Target, a hemerythrin-like domain-containing protein from Azospirillum: MASVTVSTTLYRDHHASVGQLVDRIESQLAAPSVASDPASLIATVRELFGIFAVHLSLEDSALYPRLLAHRDTRLRSTAARFQAEMGDLRGRFDLYRTRWPGPVAVAKDPAAFVRETRDVVAALKHRIGREDRELYDLIDRAGLASVA
Binder, the starting nanobody: QVQLQESGGGLVQAGGSLRLSCAASERSSFIKGMGWFRQGPGKEREFAAAIYLKSGRTYYADSVKGRFTISRDNDKNTVYLQMNSLKPDDTAVYYCAASKLPLGEFVRLPQLYAYWGQGTQVTVSS

This is the structural model for those sequences.
Amino acid sequence: MASVTVSTTLYRDHHASVGQLVDRIESQLAAPSVASDPASLIATVRELFGIFAVHLSLEDSALYPRLLAHRDTRLRSTAARFQAEMGDLRGRFDLYRTRWPGPVAVAKDPAAFVRETRDVVAALKHRIGREDRELYDLIDRAGLASVA
Amino acid sequence: QVQLQESGGGLVQAGGSLRLSCAASERSSFIKGMGWFRQGPGKEREFAAAIYLKSGRTYYADSVKGRFTISRDNDKNTVYLQMNSLKPDDTAVYYCAASKLPLGEFVRLPQLYAYWGQGTQVTVSS
Repeated sequence: MASVTVSTTLYRDHHASVGQLVDRIESQLAAPSVASDPASLIATVRELFGIFAVHLSLEDSALYPRLLAHRDTRLRSTAARFQAEMGDLRGRFDLYRTRWPGPVAVAKDPAAFVRETRDVVAALKHRIGREDRELYDLIDRAGLASVA
Repeated sequence: QVQLQESGGGLVQAGGSLRLSCAASERSSFIKGMGWFRQGPGKEREFAAAIYLKSGRTYYADSVKGRFTISRDNDKNTVYLQMNSLKPDDTAVYYCAASKLPLGEFVRLPQLYAYWGQGTQVTVSS
């Protein structure tokens, strides 16, 4: 009987913080000199994945267990689908972070770093957008319906 | 990189008061919350109090609620822990910690804090 109200406010606040860093990274990637002078991009990407790891840790340890035990069948099945999809995405993020740990690695192939950064940031942006529109909106609706 | 500097620890008799301070470096604009953890002799590090810098919302461990007050001075990038009615069980090294995200109900989980101070000793004698 997991009828406890689940709030999305904290997780949406996290998405806003992530979104601000994504916007900054997108601006940095648009600069013509980014491959020859990547220091700012390196720093901002490090910050992004630092806060994203905390965000994922909270979703895994608190949000998803509550959703997967929720009485609403639609919410349970949607949460299970999103959780399964995150497994593949997390692997992609881990490979990226392993390849690009810092400036020495980046200096060996700056063009590849820029290209791969554009790709992983786009994937991350797409995922949080889907969470907002599909998962979090469903959570909010289920919360309103459960007040009776 | 953010650096946290605690001050205000010391020796005090039971029933007394101390005020701890934690100053964050001027590169702290990404910090969203700050808090205090403590570690007594032979014990695990435990949560004491936290505050969100934007909203001012506070959180307390049950063991300190009513006796400790956390507050902030955003202009100085500093948080304070006012500790009243101190007990020998409050003896610990007190660590300042900072998070890059609001943590909500998870403020007590030390692994979610990105930055840590070196600690300041508080000793409460009977």

Which part of the target does the nanobody face? It faces a helical surface. Leu10, Tyr11, Leu21, Ile51, Val54, Leu58 and Ala62 make it greasy, while Asp13, His14, Ser17, Gln20, Arg24, Glu47 and His55 add polar or charged groups. In the starting model the binder's third loop (CDR3) does most of the work. Lys100 pairs with target Glu47, Leu101 sits among His14, Ile51, Val54 and His55, and Phe106 rests against Leu10, Leu58 and Ala62. Binder residues are numbered straight along the chain, not by an antibody scheme.

All structures and all gains, losses and ties below are computed estimates, not measurements.

## Step 1: E105Y

Binder Glu105, in CDR3, forms a salt bridge with target Arg66. What happens when tyrosine takes its place?

Prediction: the replacement is strongly deleterious, and the best design so far remains the starting one. Tyr105 cannot be placed with confidence. A likely reason is charge: tyrosine has no negative group to pair with Arg66.

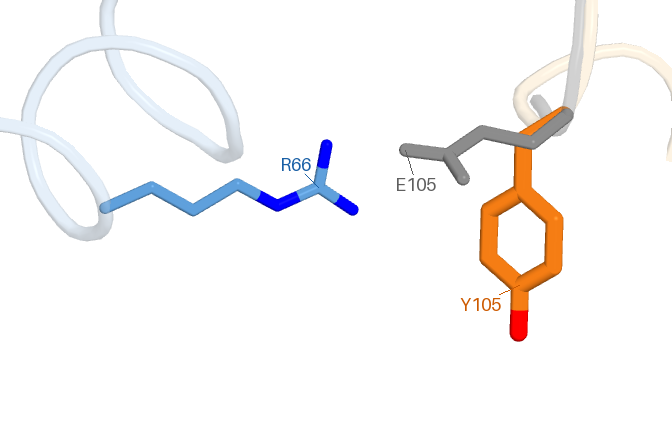
E105Y laid onto the earlier design's pose, with the old side chain in gray, the new one in orange and target Arg66 in blue. Throughout, dashed lines are the polar contacts of just the one model drawn; the text follows the consensus of the predictions, so the two can differ.

## Step 2: K100L

Lys100 packs against target Glu47 and Ile51 and forms a salt bridge with Glu47. Can an uncharged leucine do the job?

Prediction: the replacement is about neutral, so it is not carried forward. Leu100 still packs on Glu47 and Ile51 but gives up the salt bridge. Elsewhere, Phe30 gains packing on Leu21 and Leu112 on Val54. Perhaps the added greasy contact offsets the lost charge pair.

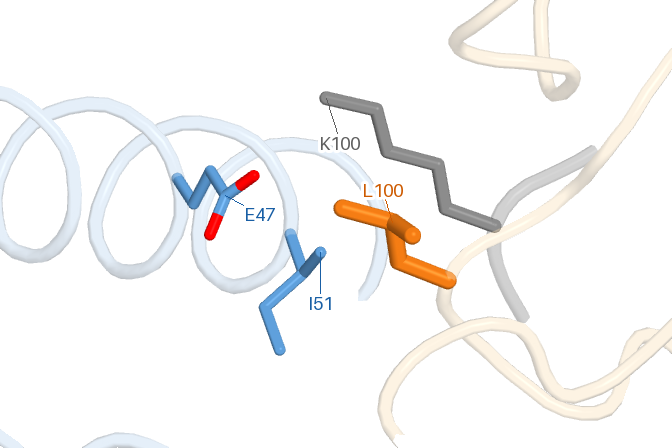
K100L beside target Glu47 and Ile51.

## Step 3: L101I + E105D

Leu101 fills the space between His14, Ile51, Val54 and His55, and Glu105 pairs with Arg66. Do two conservative replacements preserve this?

Prediction: the modelled interface deteriorates, and the starting design stays in front. Neither new side chain is placed with confidence. Isoleucine is branched differently from leucine and aspartate is shorter than glutamate, so either could fit less well; the pair cannot be separated here.

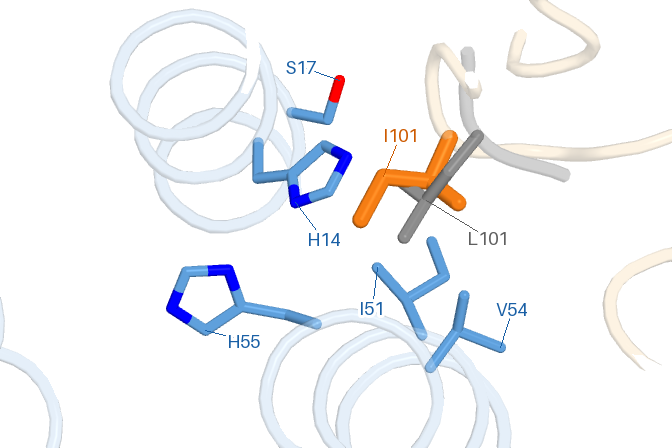
L101I with target His14, Ser17, Ile51, Val54 and His55.

## Step 4: L101H + L112Y

Leu101 occupies its largely greasy pocket, and Leu112 packs on target Leu58. How do two more polar rings fare?

Prediction: this variant ranks much lower, and the best design so far is unchanged. The model is unsure where both rings go. Polarity probably counts against them beside Ile51, Val54 and Leu58, though the share of each replacement is unknown.

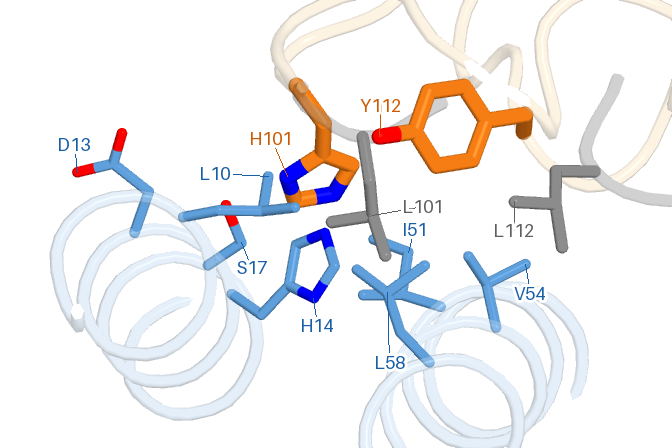
L101H + L112Y with target Leu10, Asp13, His14, Ser17, Ile51, Val54 and Leu58.

## Step 5: Q111M

Gln111 lies in CDR3 without a steady contact to the target. Does methionine change anything?

Prediction: the replacement is beneficial, and Q111M is carried forward. Met111 makes no steady contact of its own in this model, although Phe30 now packs on target Leu21. The contacts therefore do little to explain the gain.

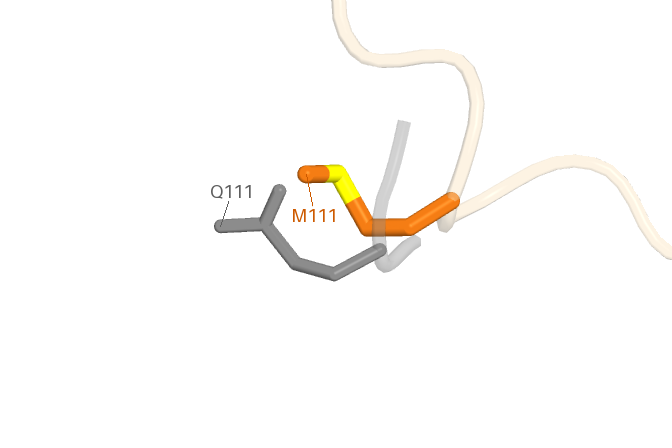
Q111M, where no target residue is close enough to be drawn.

## Step 6: L112I + A114S

Leu112 packs on Leu58, while Ala114 has no steady target contact. What do a reshaped greasy side chain and a small hydroxyl do together?

Prediction: the modelled interface improves, and both replacements join Q111M in the best design so far. Ile112 keeps the packing on Leu58, and Ser114 lightly brushes Ile51 and Val54. Phe30 also packs on Gln20, and the backbone of Lys100 hydrogen-bonds to Ser17, while Glu26 comes near Glu47, a pairing of like charges. Retained greasy character at 112 may help, but the credit is shared.

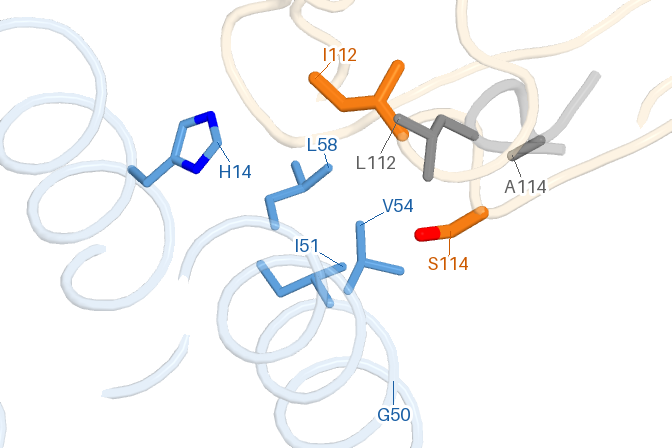
L112I + A114S with target His14, Gly50, Ile51, Val54 and Leu58.

## Step 7: F30Y + K32L

In the first loop (CDR1), Phe30 packs on Gln20 and Arg24, and Lys32 hydrogen-bonds to Gln20. What if one gains a hydroxyl and the other loses its charge?

Prediction: the pair is deleterious and is set aside. Tyr30 hydrogen-bonds to Arg24 and packs on Arg24 and Glu47, but Leu32 has no steady target contact. The hydrogen bond from the Lys100 backbone to Ser17 also disappears. The new polar contact perhaps does not repay the lost ones.

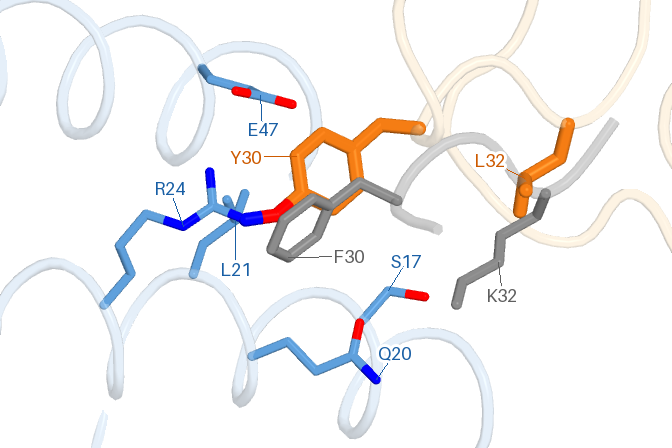
F30Y + K32L with target Ser17, Gln20, Leu21, Arg24 and Glu47.

## Step 8: L109Y

Leu109 only grazes target Leu58. Is there a use for a larger, aromatic side chain here?

Prediction: the variant ranks lower, leaving the best design so far in place. Tyr109 loses even that light touch, and the hydrogen bonds from Lys32 to Gln20 and from the Lys100 backbone to Ser17 go too. The extra bulk may disturb the fit.

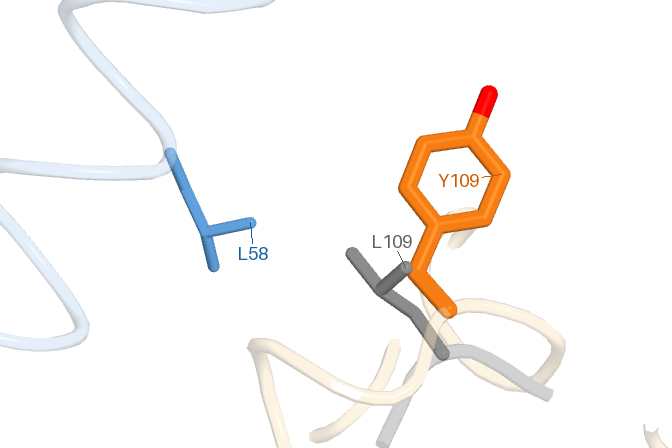
L109Y near target Leu58.

## Step 9: K32H + P102N

Lys32 hydrogen-bonds to Gln20; Pro102 packs on Asp13 and His14, with its backbone hydrogen-bonded to His14. What follows from changing both?

Prediction: the outcome is close to neutral, and neither replacement is kept. His32 only skims Ser17, and Phe30 no longer packs on Gln20. Asn102, however, packs on Leu10 and Asp13, adds a hydrogen bond to Asp13 and keeps the backbone bond to His14. Gains at 102 may balance losses in CDR1.

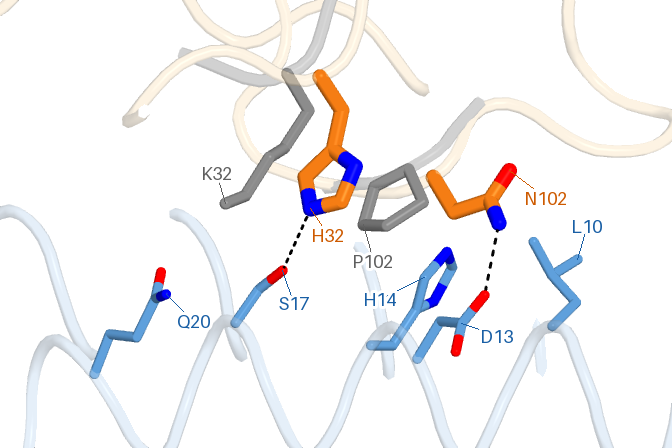
K32H + P102N with target Leu10, Asp13, His14, Ser17 and Gln20.

## Step 10: S29N + E105G

Ser29 lightly meets Gln20, and in the current model Glu105 lightly meets Leu10. Can asparagine and glycine stand in?

Prediction: the modelled interface deteriorates badly, so the best design so far holds. Both slight contacts vanish. They look too small to account for such a drop; glycine's lack of a side chain may contribute, but the two effects are not separated.

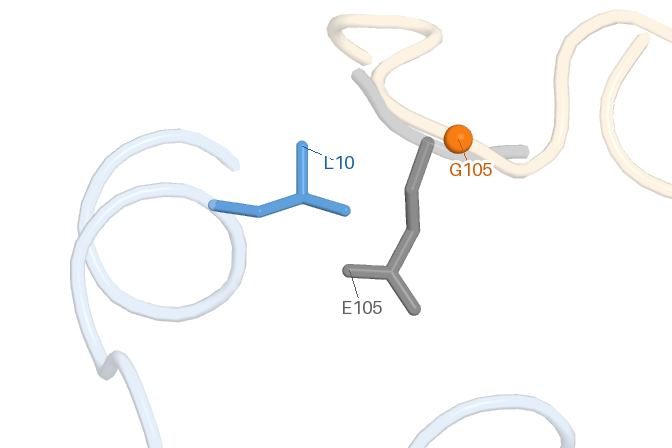
E105G near target Leu10.

## Step 11: F30W + L101F

Phe30 packs on Gln20 and Arg24, and Leu101 on His14, Ile51, Val54 and His55. Is there room for larger aromatic groups?

Prediction: the pair is strongly deleterious and is not adopted. Neither new ring has a trustworthy position in the model. Size is the likely problem, at one site or both.

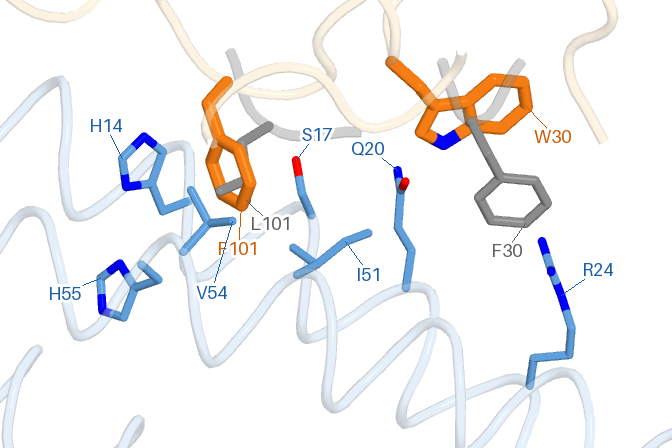
F30W + L101F with target His14, Ser17, Gln20, Arg24, Ile51, Val54 and His55.

## Step 12: S29L

Ser29 lies at the edge of the site, just touching Gln20. How does a greasy side chain do there?

Prediction: the replacement ranks lower, and Ser29 stays. Leu29 has no steady target contact. Losing so faint a touch hardly explains the result.

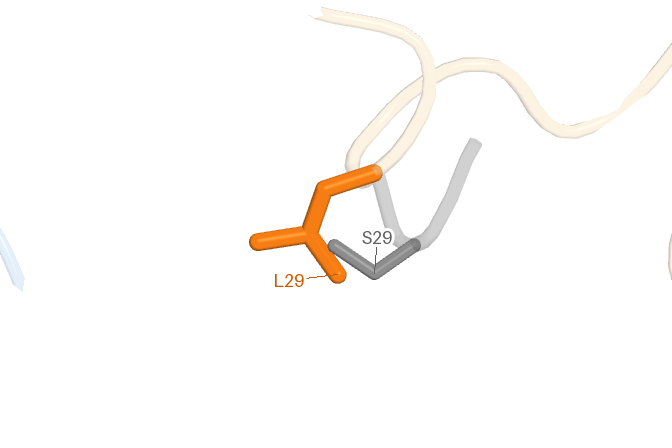
S29L, where no target residue is close enough to be drawn.

## Step 13: F30H + K32S

Phe30 still packs on Gln20 and Arg24, and Lys32 still hydrogen-bonds to Gln20. What happens with a smaller polar ring and a short hydroxyl side chain?

Prediction: the modelled interface deteriorates, and the pair is dropped. His30 hydrogen-bonds to Arg24 but loses the packing, while Ser32 has no steady target contact. The Lys100 backbone bond to Ser17 is lost as well. Reduced greasy surface at 30 is a plausible cause, but position 32 changes too.

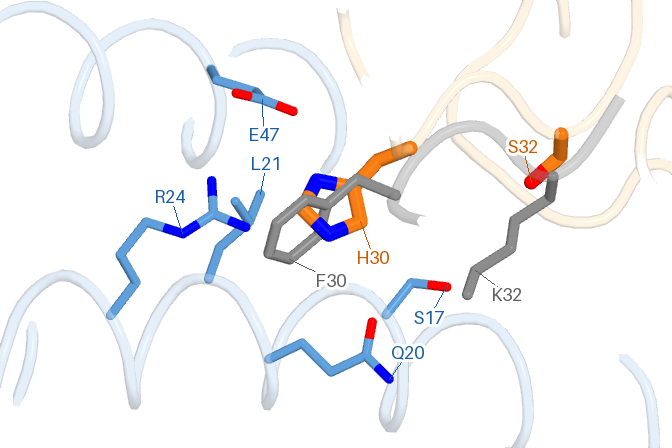
F30H + K32S with target Ser17, Gln20, Leu21, Arg24 and Glu47.

## Step 14: S29D + K100L

Ser29 brushes Gln20. Lys100 packs on and pairs with Glu47, and its backbone hydrogen-bonds to Ser17. What if 29 becomes acidic while 100 becomes greasy?

Prediction: the pair is beneficial, and both replacements enter the best design so far. Asp29 lightly touches Arg24, its opposite in charge. Leu100 trades the salt bridge and backbone bond for packing on Glu47 and Ile51, and Glu26 no longer sits near the like-charged Glu47. Better-matched charge around Arg24 may help, but the gain belongs to the pair.

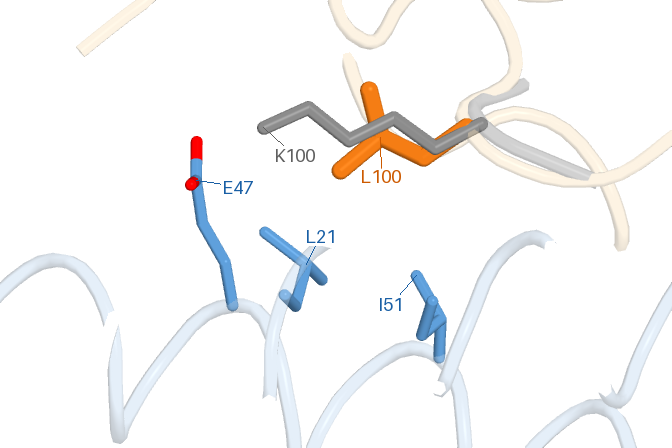
K100L with target Leu21, Glu47 and Ile51.

## Step 15: F30Q + K32T

Phe30 now packs on Gln20, Leu21 and Arg24; Lys32 packs on Ser17 and hydrogen-bonds to Gln20. Can two uncharged polar side chains replace them?

Prediction: the variant ranks much lower and is rejected. The model places neither Gln30 nor Thr32 reliably. Glutamine is a poor greasy partner for Leu21, which may be part of the cause.

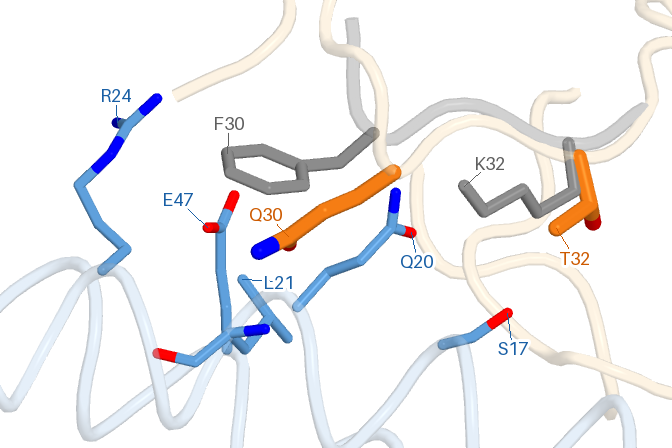
F30Q + K32T laid onto the earlier design's pose, with target Ser17, Gln20, Leu21, Arg24 and Glu47.

## Step 16: F30L + R108S

Phe30 packs on Gln20, Leu21 and Arg24, whereas Arg108 has no steady target contact. Does the first need its ring, or the second its charge?

Prediction: the two together are roughly neutral, so neither is carried forward. Leu30 packs on the same three residues, and Ser108, like Arg108, touches nothing steadily. Greasy character may matter more than aromaticity at 30.

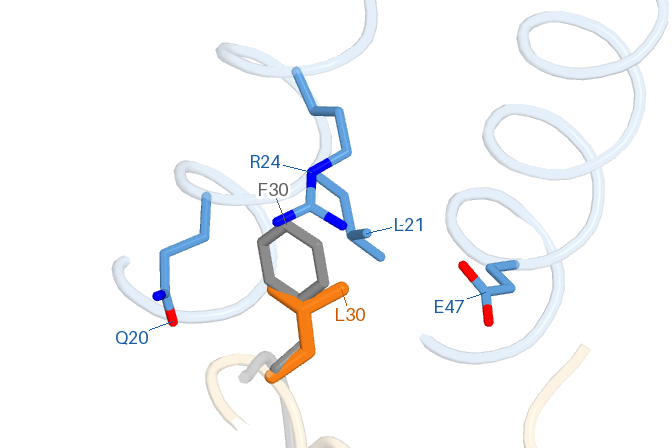
F30L with target Gln20, Leu21, Arg24 and Glu47.

## The final design

The overall best is the design from step 14, carrying S29D, K100L, Q111M, L112I and A114S. It ranks far higher than the start.

Final binder: QVQLQESGGGLVQAGGSLRLSCAASERSDFIKGMGWFRQGPGKEREFAAAIYLKSGRTYYADSVKGRFTISRDNDKNTVYLQMNSLKPDDTAVYYCAASLLPLGEFVRLPMIYSYWGQGTQVTVSS

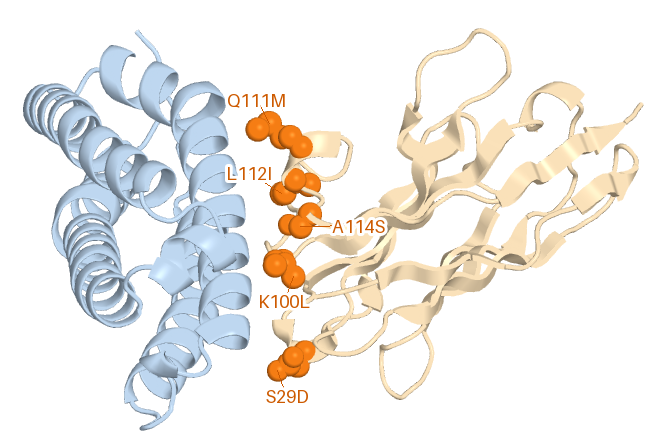
The whole final complex, with the target in pale blue, the binder in pale orange and the side chains that differ from the start as orange spheres.

## What does this target want from a binder?

The predictions favor a greasy CDR3 centre. Leucine at 101 fits among His14, Ile51 and Val54; isoleucine, histidine and phenylalanine all appear in lower-ranking variants, though never alone. Leu100 packs on Glu47 and Ile51, Phe106 covers Leu10, Tyr11, Leu58 and Ala62, and Met111 and Ile112 meet Leu58 in the final model. Pro102 adds packing and a backbone hydrogen bond to His14.

In CDR1, position 30 wants a greasy side chain of moderate size: phenylalanine serves, and leucine seems to match it. Tyrosine, histidine, glutamine and tryptophan are best avoided, with the caution that each came with a second replacement. Lys32 is worth keeping for Ser17 and Gln20, although histidine is tolerated alongside P102N. At 29, aspartate near Arg24 looks promising in company with Leu100, while leucine alone is unfavorable.

Glu105 is best left alone. Tyrosine there is predicted to be costly by itself, and aspartate and glycine occur only in poorer combinations, even though the final model shows no steady contact for Glu105. Bulk at 109 is also disfavored.